The target was the CRISPR associated protein Cas6 C-terminal domain-containing protein from Bacillales.

Target sequence: MRVICSFQVKKLPLHYRMAIVSIMKESIRASSEEYYEKLYMNQKTKPFVFSPFLKNFCLKGDEIELDELRVIVSSPDYEFLLHLYNGLQSKKRFEYKGYEFIRRKIVMGEEKKITSSAVIFRTLSPLLIEDEKKIPIAPDDPNYEKHINYLADTILYEYREKGLYRPLTVRPIRFKKTVIKESNHQFTEKYGEQQHLYFTAYHGLFKVSGEPADLQLLYQLGLSKRRNQGFGMLEVEEVKE

Starting minibinder: MKSEREILLDIGLKIAKEKGLDVEEVRKTFEKYTKEYEENSKFSDRDIFKLMMFILRHFNDKGSTVTIGGKEFKFDN

Backbone model:
Amino acid sequence: MRVICSFQVKKLPLHYRMAIVSIMKESIRASSEEYYEKLYMNQKTKPFVFSPFLKNFCLKGDEIELDELRVIVSSPDYEFLLHLYNGLQSKKRFEYKGYEFIRRKIVMGEEKKITSSAVIFRTLSPLLIEDEKKIPIAPDDPNYEKHINYLADTILYEYREKGLYRPLTVRPIRFKKTVIKESNHQFTEKYGEQQHLYFTAYHGLFKVSGEPADLQLLYQLGLSKRRNQGFGMLEVEEVKE
Amino acid sequence: MKSEREILLDIGLKIAKEKGLDVEEVRKTFEKYTKEYEENSKFSDRDIFKLMMFILRHFNDKGSTVTIGGKEFKFDN
Repeated sequence: MRVICSFQVKKLPLHYRMAIVSIMKESIRASSEEYYEKLYMNQKTKPFVFSPFLKNFCLKGDEIELDELRVIVSSPDYEFLLHLYNGLQSKKRFEYKGYEFIRRKIVMGEEKKITSSAVIFRTLSPLLIEDEKKIPIAPDDPNYEKHINYLADTILYEYREKGLYRPLTVRPIRFKKTVIKESNHQFTEKYGEQQHLYFTAYHGLFKVSGEPADLQLLYQLGLSKRRNQGFGMLEVEEVKE
Repeated sequence: MKSEREILLDIGLKIAKEKGLDVEEVRKTFEKYTKEYEENSKFSDRDIFKLMMFILRHFNDKGSTVTIGGKEFKFDN
């Protein structure tokens, strides 16, 4: 299921994904302190992915000027989505490091049902795929399919305690490299210095063949490292046999 | 195995309890409207989710009108 939240915001920092993470945490906490503790007082990856959309953005030095921030959140987990929706509805204004966000409408997004053994996915947020040494890999890497299968198996196992029903076949169609700049908030607060984390990720299209139930969950959970930080959200471009 | 309706009800009642709302009235309202509309149209998971969210807001704010499955509801105060 998908939830879309729009924000009136004039400016964002370059590391704006951390602002979205902060807003989501604050919203979950506003809905339920008990659920917030259950969700965030552990090291587990949470059962969601998101994609930011910056309407009419322009880079101005170390800031981004824009008309609107839209955040699309996808999850198969109704408990997560109900708490997120409830928390977002309960607050009109959010703040992150002096940047103000005025919440606009919250709507339910469209979600396709995958009933076929093959699909073309388009990235809504870029894919961060890593090797066993946590080094980002490109879609043209000869081991790309192997690492996707390992990652997908892990994502599904974490969610349902069962990995892939069968291996994925993955064919990259078209990808563009992107470098995403983020901030280590804890380090910056502790030392008073701003440090940036850089992630090499890829936007594009790829064909996936596999079990329809696995494809549906990967579509809902996302297919990337750092899904909870806005990487790996997918859209169904085409369903194929 | 619980249906999507049962899962959403359980979670919604848990939210209602934590917010100090009347849990039994939330249950009765959800069950009433899901039963009445299942006779005339099939609710999607999206519709059932939306219904639970509007019930919780109604008991908190009162006087809400909502459209679900193409039908308009007005909850009694």

All structures and binding effects here were computed, and only experiments could confirm them.

## Step 1: K19E

With K19E in the binder's first helix, computed binding went down. K19 had rested against target S31 and hydrogen-bonded to the backbone of target A30. Glutamate cannot donate such a bond, a possible explanation, though the variant had no reliable placement on the target. The starting sequence remained the working design.

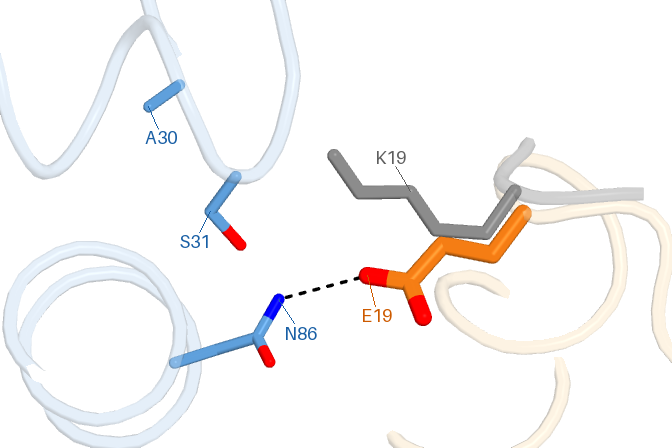
K19E beside target A30, S31 and N86, with the old side chain gray, the new one orange and target residues blue. Only one of the repeated predictions is pictured each time, with dashes for its possible hydrogen bonds; the discussion ignores those that don't recur across predictions.

## Step 2: F49Y

F49Y, in the third helix, weakened the modelled interaction and was dropped. Binder F49 had sat among target M1, L81, L82 and M108. The tyrosine's position was uncertain, but its hydroxyl was probably costly to bury among these nonpolar side chains.

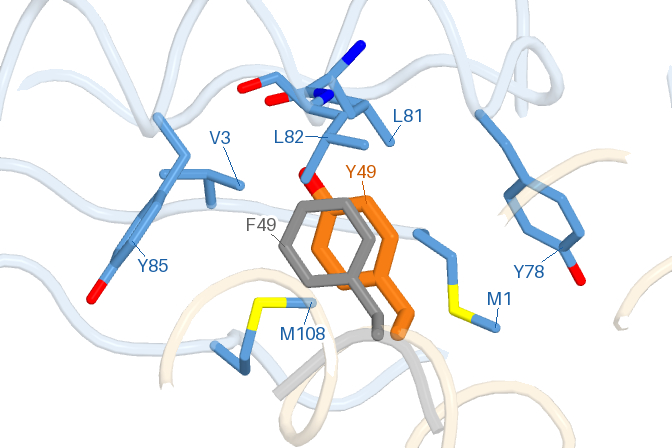
F49Y among target M1, L81, L82 and M108.

## Step 3: I15L/E18P/K19D/M53F

The I15L/E18P/K19D/M53F variant was predicted to bind worse and was set aside. Binder I15 had touched target L82 and H83, binder E18 and K19 had hydrogen-bonded to the target's A30–S32 stretch, and binder M53 had met target Y85. No dependable complex emerged. Proline may have disturbed the first helix, but no substitution could be blamed individually.

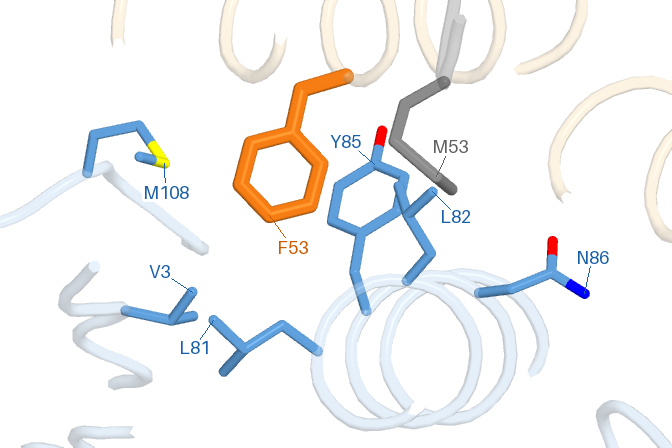
M53F near target L82, Y85 and N86.

## Step 4: K19R

K19R left computed binding about the same, so the working design kept lysine. Arginine traded the contacts with target A30 and S31 for a hydrogen bond to target N86, while binder D45 lost its bond to target Y78. Alongside K19E, this suggested that a positive hydrogen-bond donor suited position 19, even with a different partner.

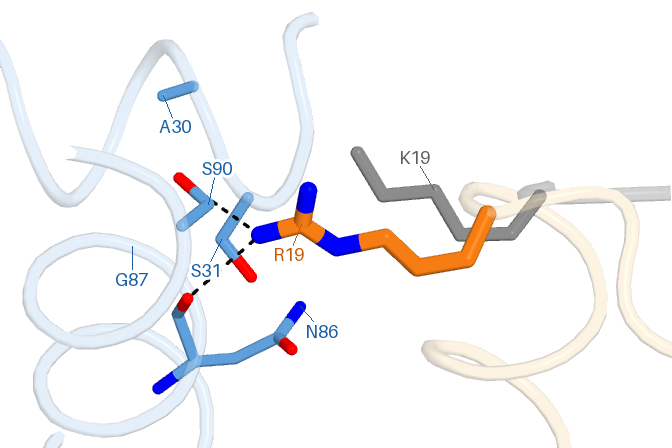
K19R with target A30, S31 and N86.

## Step 5: M53A

The modelled interface improved greatly with M53A, which entered the working design. Alanine kept methionine's contact with target Y85, and its backbone gained a hydrogen bond to target N86. The smaller side chain probably let the third helix settle closer. Contacts along the first helix shifted too: binder I15 reached target E79, while binder I11 left target L82 and binder E18 lost its bond to target S32.

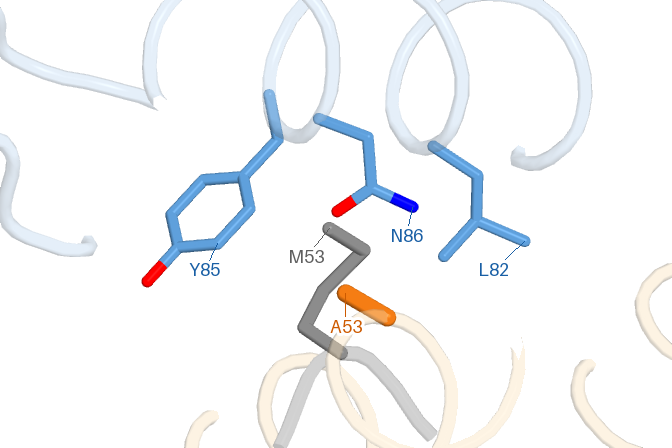
M53A facing target L82, Y85 and N86.

## Step 6: E18K

E18K made little difference to the modelled interaction and was not retained. Binder E18 had lain near the similarly charged target E79. Lysine formed a salt bridge with target E34 but also approached target K38, so attraction and repulsion may have cancelled on this patch of mixed charge.

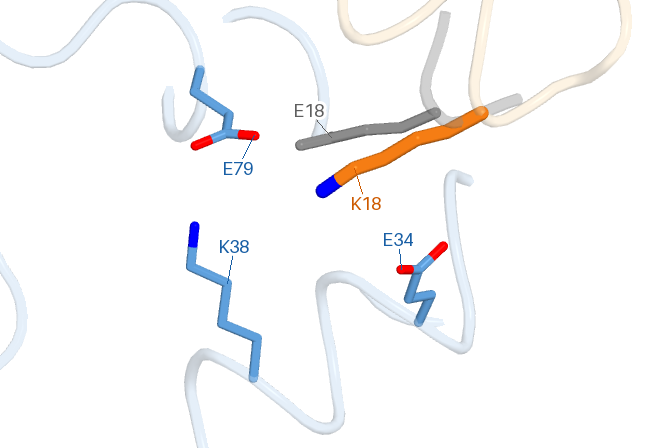
E18K near target E34, K38 and E79.

## Step 7: I15E/R46K/F49L/M52F

Computed binding fell sharply with I15E/R46K/F49L/M52F, and the working design stood. Binder I15, F49 and M52 had all converged on target L82, while binder R46 lay against target M108. The variant could not be placed with confidence. Adding a charge to this hydrophobic cluster while reshaping it plausibly spoiled the fit, although the individual effects were inseparable.

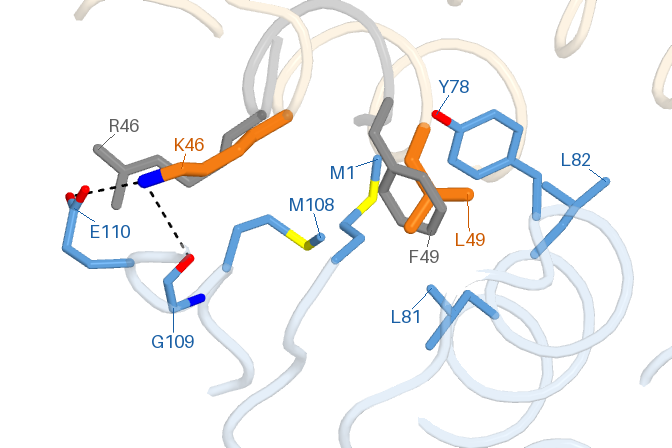
F49L and R46K with target M1, L81, L82, M108 and E110.

## Step 8: E4S/R46K/K50N/L56V

E4S/R46K/K50N/L56V made the modelled interaction much weaker and was discarded. Binder S4 preserved the hydrogen bond to target Y78, and binder K46 added a salt bridge with target E110. However, binder N50 only grazed target M108, where lysine had packed, and binder V56 lost leucine's faint contact with target L82. Binder K19 also lost a bond to the backbone of target S31. These losses may have outweighed the new charge pair.

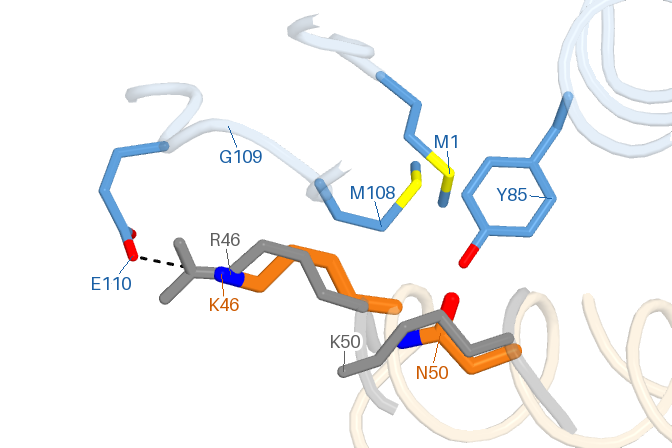
R46K and K50N beside target Y85, M108 and E110.

## Step 9: A53L

With A53L, the modelled interface deteriorated markedly, so alanine stayed. Leucine still touched target Y85 and also reached target L82, but the backbone hydrogen bond to target N86 disappeared, as did the salt bridge between binder K14 and target E79. Like methionine before it, leucine seemed too bulky to allow the helix a close approach.

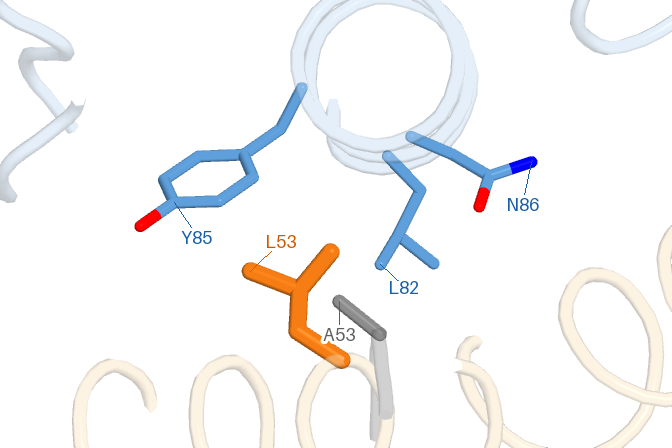
A53L against target L82, Y85 and N86.

## Step 10: L56E

The L56E variant was predicted to bind worse and was not kept. Leucine had only brushed target L82 and N86. Glutamate hydrogen-bonded to that asparagine, but binder K19 lost its bond to the backbone of target S31. The new bond may not have repaid the cost of drawing a charge partly out of water.

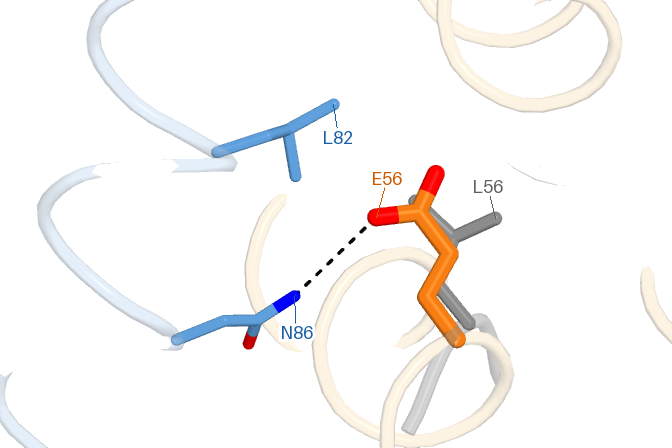
L56E near target L82 and N86.

## Step 11: L56W

L56W sent computed binding steeply down, and leucine remained. Its light contacts with target L82 and N86 gave way to a complex too uncertain to interpret. Tryptophan may simply have been too large, since a loosely touching residue need not have much room around it.

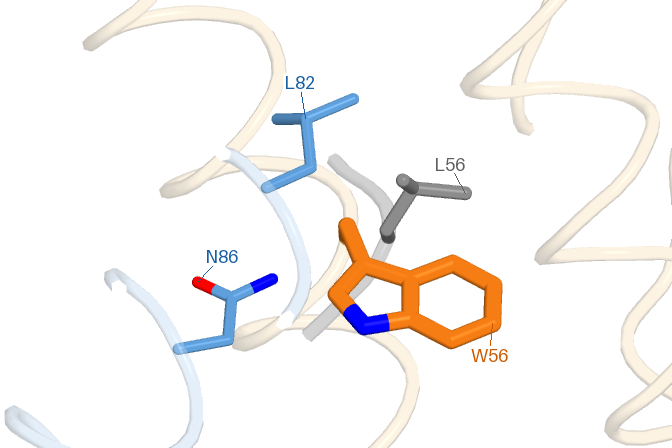
L56W beside target L82 and N86.

## Step 12: T34V

After T34V, in the binder's second helix, the modelled interaction was essentially as strong as before, and threonine was retained. Neither side chain made a lasting contact with the target, consistent with a neutral result. Binder L8 gained a contact with target L82, without evident benefit.

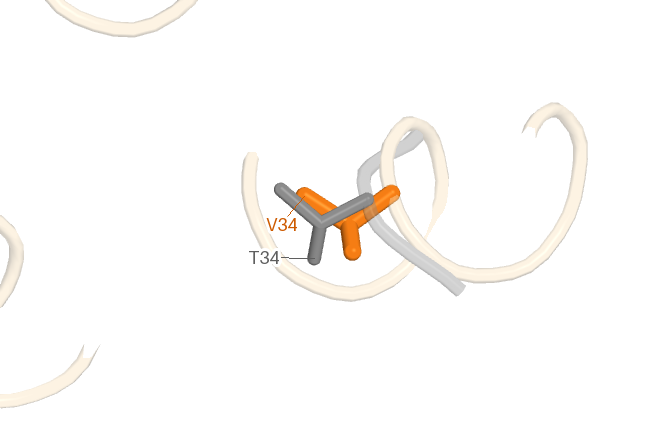
T34V, with no target residue close enough to be drawn.

## Step 13: K14R/R46Q/F49L/R57K

The modelled interface deteriorated severely under K14R/R46Q/F49L/R57K, which was dropped. Binder R14 kept the salt bridge with target E79, and binder Q46 gained a hydrogen bond to the backbone of target G109. But binder L49 lacked phenylalanine's reach to target Y78 and M108, while binder K57 lost arginine's bond to target N86 and approached the positive target R103. Binder E4, I7 and I11 also lost interactions with target Y78. Any of these losses could have contributed.

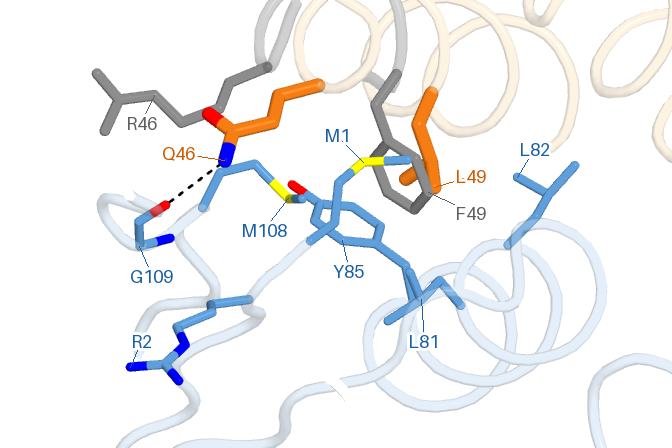
F49L and R46Q among target M1, L81, L82, M108 and G109.

## Step 14: L8I/S41K/R46Q/K50L

Computed binding went up with L8I/S41K/R46Q/K50L, and all four substitutions joined the working design. Binder I8 kept the contact with target Y78, and binder loop position 41 still had no stable partner. Binder Q46 stayed against target M108 and added a hydrogen bond to the backbone of target G109. Binder L50 covered target Y85 as well as M108, replacing a charge with nonpolar surface. These gains offered a plausible explanation, though neither was tested alone.

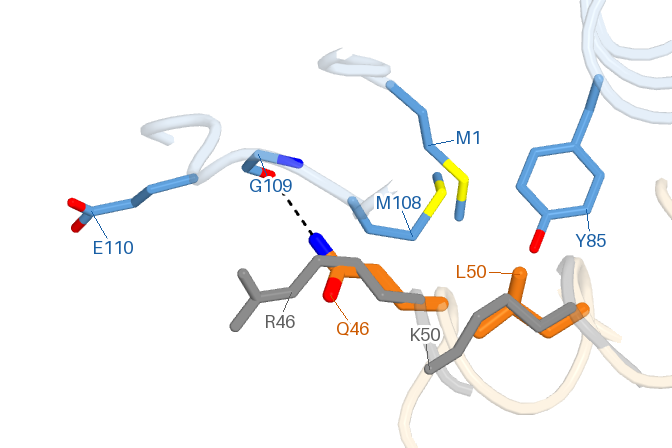
R46Q and K50L with target Y85, M108 and G109.

## Step 15: E4W/M52F/A53S/R57N

The E4W/M52F/A53S/R57N variant was predicted to bind far worse, leaving the working design unchanged. Binder E4 had hydrogen-bonded to target Y78, binder M52 had leaned on target L82, and binder A53 and R57 had bonded to target N86. Without a trustworthy bound arrangement, the contacts could not show which change mattered.

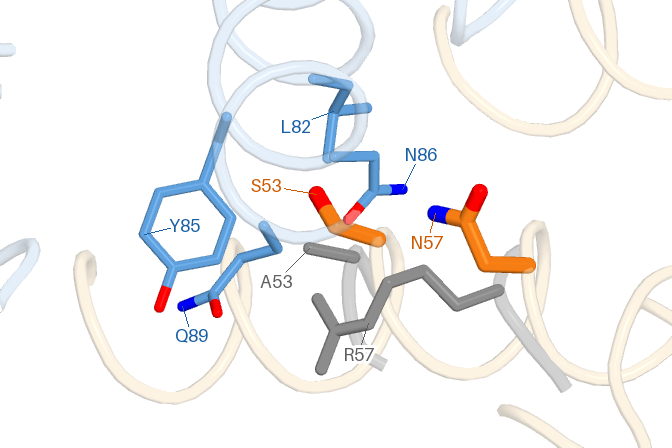
R57N and A53S, laid onto the earlier design's pose, near target Y85, N86 and Q89.

## Step 16: E4I/I8W/A53S/L56Q

The modelled interaction became much weaker with E4I/I8W/A53S/L56Q, which was not adopted. Binder I4 lost glutamate's hold on target Y78, although binder W8 touched that tyrosine and target M1. Binder S53 and Q56 both hydrogen-bonded to target N86, yet binder M52 left target L82 and binder K19 lost its bond to target S31. The new contacts apparently did not make up for those lost.

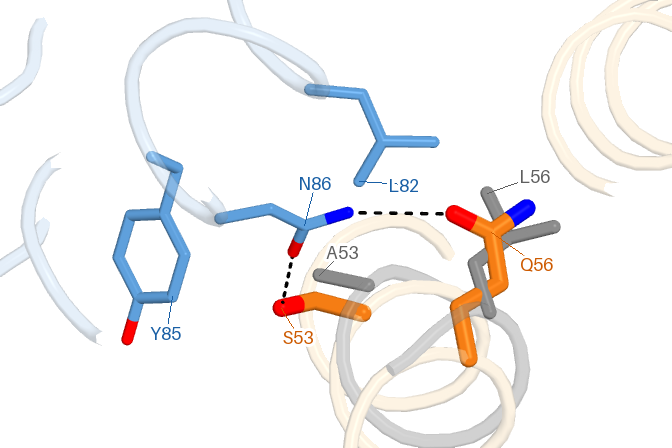
A53S and L56Q facing target L82, Y85 and N86.

## What the predictions favored

The best design came from step 14. It carried L8I/S41K/R46Q/K50L/M53A and was predicted to bind far better than the start, with a confidently modelled interface.

Final sequence: MKSEREIILDIGLKIAKEKGLDVEEVRKTFEKYTKEYEENKKFSDQDIFLLMAFILRHFNDKGSTVTIGGKEFKFDN

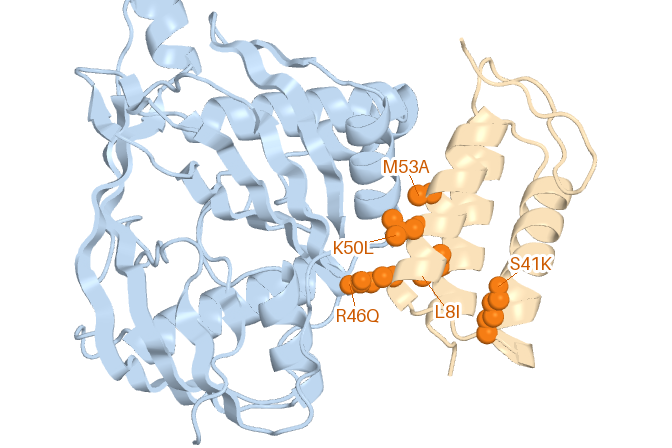
The final complex, with the target pale blue, the binder pale orange and side chains that differ from the start as orange spheres.

The predictions favored a binder whose first and third helices covered the target's largely hydrophobic surface at M1, Y78, L81, L82, Y85 and M108. Binder F49 lay at the center, supported by nonpolar I7, I8, I11, I15, L50 and M52. The clearest preference was for alanine at binder position 53, with its backbone bonded to target N86.

Around this core, the favored design used polar side chains: binder E4 paired with target Y78, binder K14 with target E79, and binder R57 with target N86, while binder K19 and Q46 bonded to the target backbone. Binder position 18 tolerated either charge, and position 19 accepted lysine or arginine.

Single substitutions in the binder argued against bulk at 53, tyrosine at 49, glutamate at 19, and glutamate or tryptophan at 56. Leucine at 49 and serine at 53 appeared only in poorly faring combinations, so the case against them was less certain. Overall, the predictions favored a close nonpolar fit, with polar bonds added only where existing contacts were preserved.